Side-chain changes in a nanobody modelled against an Aspergillus A/B barrel protein

The surface covered by this nanobody consists of a loop and the helical segments beside it, on a stress-response A/B barrel domain-containing protein from Aspergillus. The loop offers nonpolar side chains, amides and backbone groups available for hydrogen bonding, while the helices add a partly hydrophobic patch. All structures and effects described here come from computed predictions of the complex, not from measurement.

The target sequence is: MTILHLVLFQFKSEVAPATQQEILQEFLTLPQKCEDALQNLYIRGIRGGVECTPGASSNFTHVFIVEFNSMQQREYYKSVDPVHVDFASRIMPLLRFIKISVFQESKFLGQ

The starting nanobody is: AVQLQASGGGFVQPGGSLRLSCAASGFTSDNVNMGWFRQAPGKEREFVSAIRSSDGRTYYADSVKGRFTISRDNSKNTVYLQMNSLRAEDTATYYCAAREITESNRYSRGYPVYWGQGTQVTVSS

Modelled complex:
């Protein structure tokens, strides 16, 4: 089972480009840092990017996808993992907009 | 062979208490992280609590914080889960889990977690 945790956000305008880059790189390092409570690395992968559609008028400029093997791992990531909890607490004040969606890959109504 | 023996389940009224224990044997070292998961019928297995061998750090799911306490005996072979203020929603099979930490597996994926057979906890009036 593949669980996808989608994060869309925009930085506040006062956040310097160098600071933004540091945060984006740190986000991509979480799969090598985040451990579950038994010290397993449990994040399958993280990918991300910047909106590249010409003329896009979304409130969101950045998209990240965090992959897990189960909802249990995703709930641990959100609420328990001290590495992610600390990371999230540092970046949330720097964001103007954020939206999170969590879904099972390729599961639709009636599946 | 690694063995995890969970015990202490039973029937209890809402608001009651139970203490689960899990005895571990067959590990080659005492650097073993241990914890508890639970599964209710028709639901996915969920994390409950864990204790880290190296520093004794404890972890709890939000749903059990303040009601459950994990501990480990002086030998580090047995962990306990003290469950207070039990609710109907805590009804599940409780599984002990363990992972031995070695130099070769410390930062790896896919190293095995060993599972006990589980002990039933039923909270009902």

Residues are numbered sequentially along each chain, without an antibody numbering scheme. At the start, binder residues from all three complementarity-determining regions (CDRs) surround target A37 to N40, and binder R109 hydrogen bonds to the backbone of target P31 and I43. Binder F47 and Y59 together cover target Q72, Y76, V80 and P82. Each variant makes one change to the parent, meaning the best design up to that point.

With V113F in CDR3, computed binding goes down. The parent's valine rests against target L38, whereas the phenylalanine variant cannot be placed reliably on the target. The space beside this leucine may suit a compact branched group better than an aromatic ring, and valine stays.

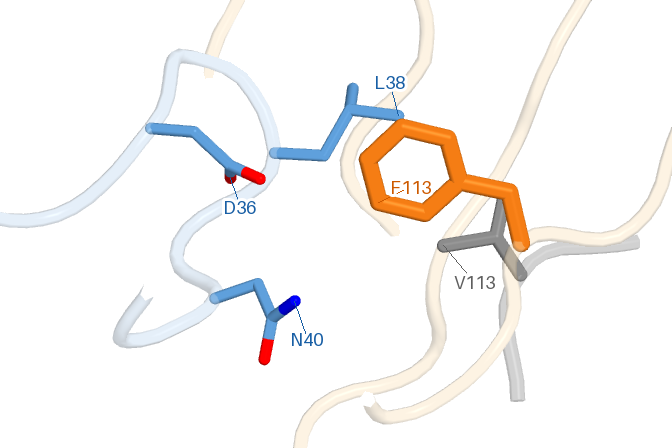
V113F is shown with the old side chain in gray, the new one in orange, and target D36, L38 and N40 in blue. Throughout, dashed lines are the polar contacts of just the one model drawn; the description keeps to bonds found in a majority of the models.

N33W, in CDR1, gives a far poorer predicted binder. The asparagine lies against target L38 and hydrogen bonds both to its backbone and to target Q39. With tryptophan, no dependable binding arrangement emerges, probably because the large indole cannot reproduce the close polar fit of a small amide. The change is discarded.

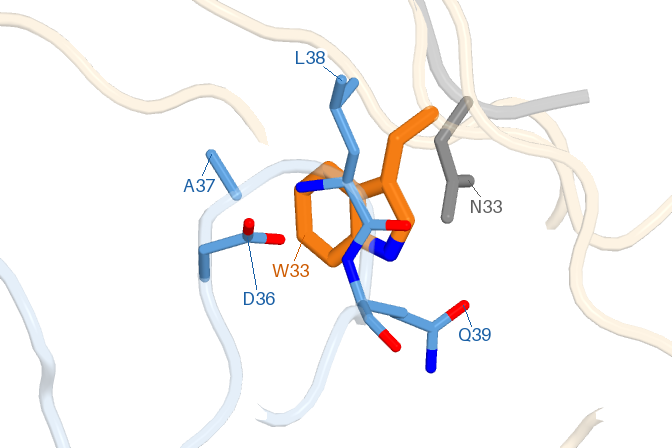
N33W is shown near target D36, A37, L38 and Q39, with the variant laid onto the parent's pose.

The CDR3 change Y111T comes out behind in the prediction. The tyrosine only grazes target N40, yet its replacement leaves the position of the nanobody uncertain. So slight a contact does not explain the loss, although the ring may help to shape CDR3. The starting design remains the parent.

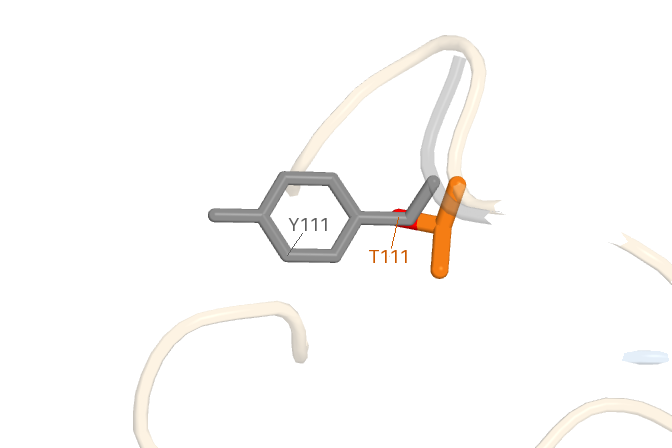
Y111T is shown with no target residue near enough to be drawn.

For Y107G, also in CDR3, the predicted effect is positive. Neither residue engages the target much: tyrosine brushes target E35 and L41, and glycine brushes Q39 and L41. The gains appear nearby, where binder S108 forms a backbone-to-backbone hydrogen bond with target L41 and binder Y111 gains a backbone hydrogen bond to target N40. Removing the ring and freeing the backbone plausibly lets CDR3 settle along the target loop. This variant becomes the parent.

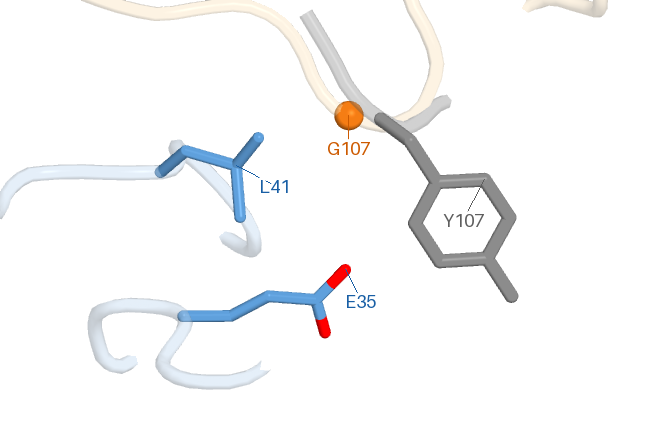
Y107G is shown beside target E35 and L41.

Predicted affinity decreases sharply with R52Y in CDR2. The arginine, which formed a salt bridge with target E35 in the starting design, lies against target Q39 in the present parent. The tyrosine variant has no well-defined placement. A rigid, neutral ring seems a poor substitute for a flexible cation near the target's acidic E35 and D36, and arginine is kept.

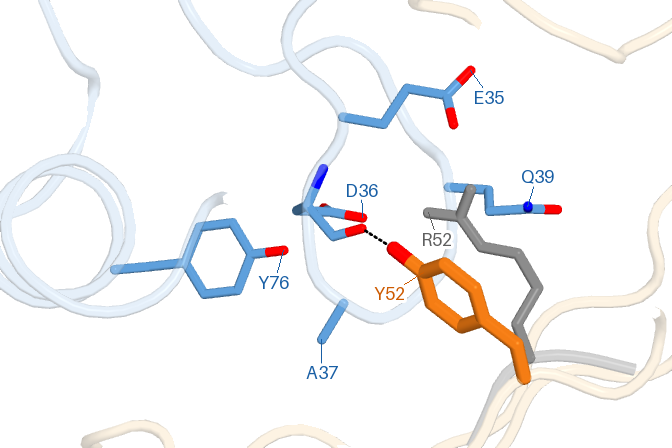
R52Y is shown with target E35, D36, A37, Q39 and Y76.

I101T, in CDR3, comes out far behind in the prediction. Isoleucine leans on target Q39, while with threonine the modelled complex becomes unreliable. The smaller, more polar side chain may offer too little nonpolar surface, either to the glutamine or to the rest of CDR3. The parent is unchanged.

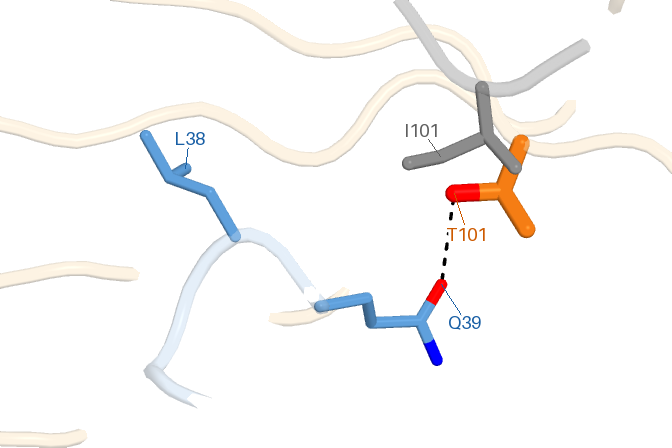
I101T is shown next to target L38 and Q39.

The CDR2 change Y59F yields a better predicted binder. Tyrosine contacts target A37, V80 and P82, and phenylalanine retains V80 and P82. Elsewhere, binder F37 comes to rest on target Q72, while binder D62 loses its hydrogen bond to target S79 and binder I101 loses its packing against target Q39. A ring without a hydroxyl probably suits the nonpolar valine and proline, though the wider rearrangement may also contribute. F59 is carried forward with G107.

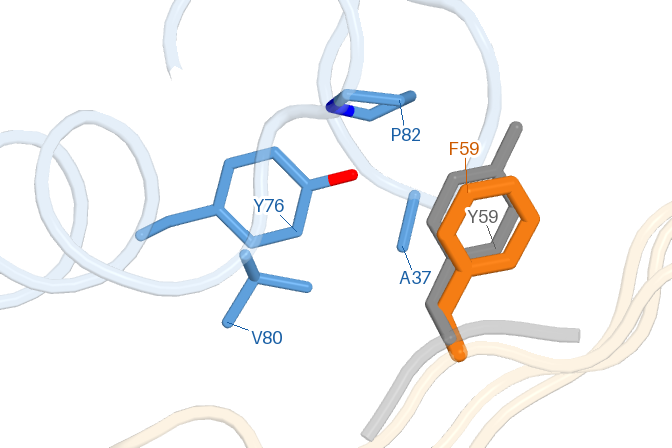
Y59F is shown among target A37, Y76, V80 and P82.

S108K in CDR3 has a negative predicted effect. The serine's backbone hydrogen bond with target L41 disappears, leaving lysine only in glancing contact with target N40 and L41, and binder Y111 loses its backbone bond to N40. These are the bonds that arrived with Y107G, which suggests that lysine shifts this stretch of CDR3 out of alignment in this parent. Serine is retained.

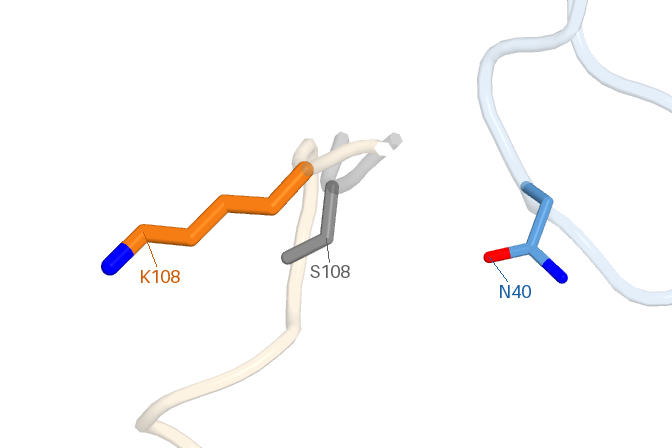
S108K is shown beside target N40.

With A97P, at the base of CDR3, computed binding goes down steeply. Alanine scarcely reaches target L38 and proline makes fuller contact with it, so the contacts do not account for the result. Proline restricts the backbone and lacks an amide hydrogen, and it may disturb the strand leading into CDR3. The change is not adopted.

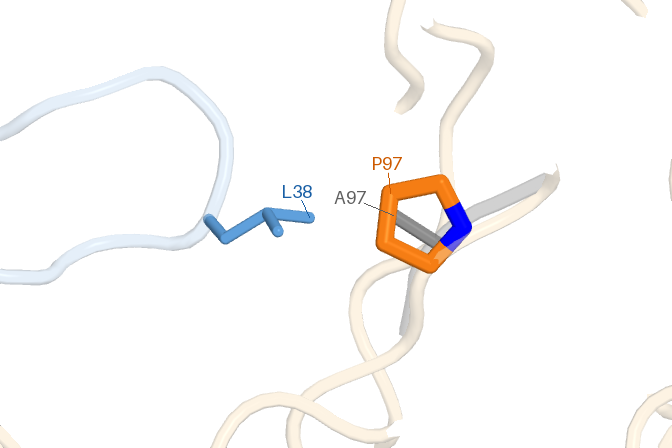
A97P is shown with target L38.

R57L, in CDR2, leaves predicted affinity about the same. Arginine lies against target P82, whereas leucine makes no consistent target contact. Binder F37 also loses contact with target Q72, as does binder F47 with target V80. These particular contacts therefore appear to contribute little, and with no gain the parent keeps its arginine.

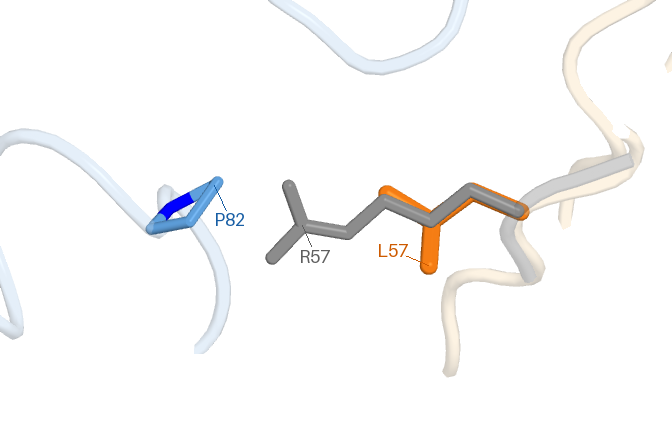
R57L is shown near target P82.

N33W, now made in the parent carrying G107 and F59, again has a strongly negative predicted effect. Here the CDR1 asparagine contacts target L38 and hydrogen bonds to target Q39, and the tryptophan variant lacks a credible bound position. The same result in two backgrounds points to a local limit on size or polarity, and N33 stays.

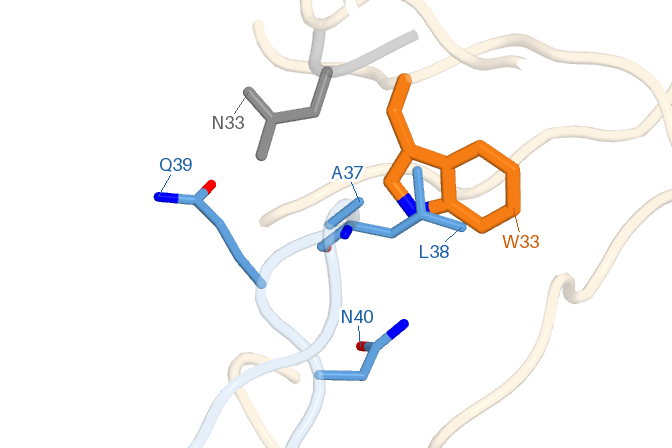
N33W is shown with target A37, L38, Q39 and N40.

The CDR3 change R99V produces a much poorer predicted binder. Arginine runs along target L38 and N40, hydrogen bonding to the backbone of L38 and Q39 as well as to N40. Valine has neither that reach nor any side-chain donor, which probably explains why the variant cannot be positioned with confidence. R99 is kept.

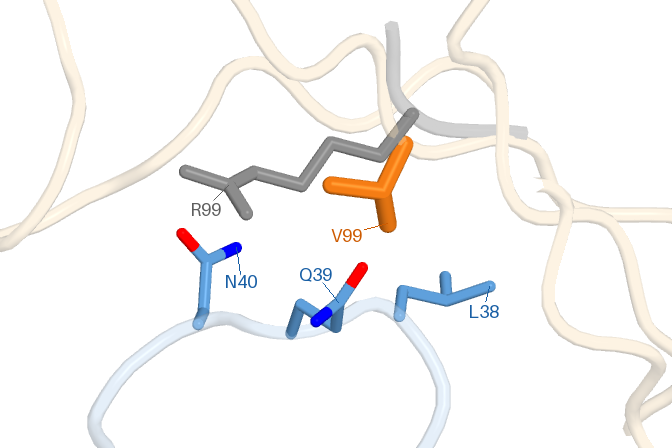
R99V is shown near target L38, Q39 and N40, with the variant laid onto the parent's pose.

Predicted affinity decreases with Y111R in CDR3. The tyrosine's backbone hydrogen bond to target N40 is lost, and arginine only skims target N40 and Q73. Since threonine also fell behind here, the aromatic ring may support a loop conformation that neither polar replacement maintains. Tyrosine remains.

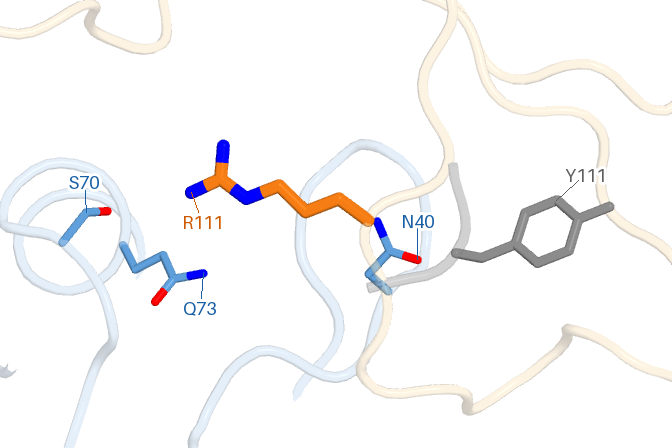
Y111R is shown with target N40, S70 and Q73, with the parent laid onto the variant's pose.

With G110D in CDR3, computed binding goes up. Glycine makes only marginal contact with target N40 and L41, whereas aspartate forms a backbone-to-backbone hydrogen bond with L41 and hydrogen bonds to target N69 and Q73. A carboxylate is a good acceptor for such amide side chains. The new bonds apparently outweigh the loss of packing between binder E44 and target M71, and of the bond from binder R99 to the backbone of target L38. D110 joins G107 and F59 in the parent.

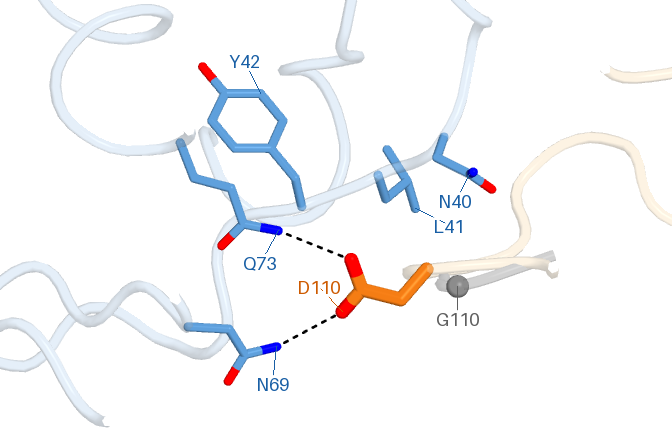
G110D is shown among target N40, L41, Y42, N69 and Q73.

S108K, repeated in the parent containing D110, comes out about level in the prediction. This time lysine preserves the backbone hydrogen bond that serine makes with target L41. The nearby aspartate may hold CDR3 in place, so the earlier loss probably reflects backbone displacement more than a need for serine itself. The parent keeps S108.

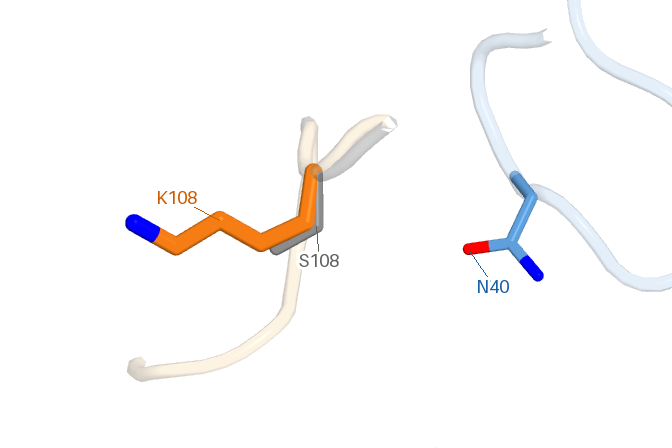
S108K is shown next to target N40.

G35R, in CDR1, comes out far behind in the prediction. Glycine sits just within reach of target L38, and the arginine variant finds no convincing placement. There is probably no room for a long, charged side chain where the nanobody receives this leucine, and glycine stays.

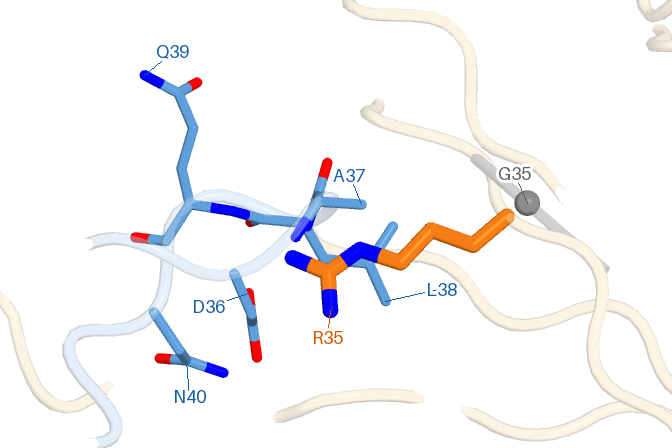
G35R is shown near target D36, A37, L38, Q39 and N40, with the variant laid onto the parent's pose.

The best design overall combines Y59F, Y107G and G110D. It is a far better predicted binder than the starting nanobody, and its interface is modelled with confidence.

Its sequence is: AVQLQASGGGFVQPGGSLRLSCAASGFTSDNVNMGWFRQAPGKEREFVSAIRSSDGRTFYADSVKGRFTISRDNSKNTVYLQMNSLRAEDTATYYCAAREITESNRGSRDYPVYWGQGTQVTVSS

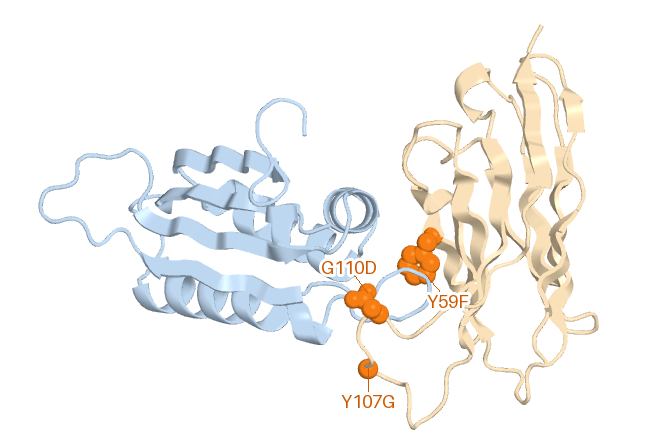
The whole final complex is shown with the target in pale blue, the binder in pale orange, and the side chains that differ from the start as orange spheres.

On this target, the predictions favor a binder that fits closely around the loop from A37 to L41 and hydrogen bonds to its backbone. Around target L38, they prefer a small amide at binder position 33, the long reach and donors of arginine at 99, and compact residues at 35, 97 and 113. Arginine at binder position 52, isoleucine at 101 and tyrosine at 111 are also preferred to the replacements tried, the latter two possibly for their support of CDR3.

Along target N40 and L41, the favored arrangement pairs the CDR3 backbone with the loop, helped by glycine at binder position 107 and by aspartate at 110, which also reaches target N69 and Q73. Over the helical patch, the modelled interface uses the aromatic rings at binder positions 47 and 59, with phenylalanine preferred to tyrosine at 59. Binder position 57 tolerates leucine, and 108 tolerates lysine once D110 is present. The predictions argue against added bulk around target L38, proline at the base of CDR3, replacing R99 with a short nonpolar residue, and changes that pull the CDR3 backbone away from the target loop.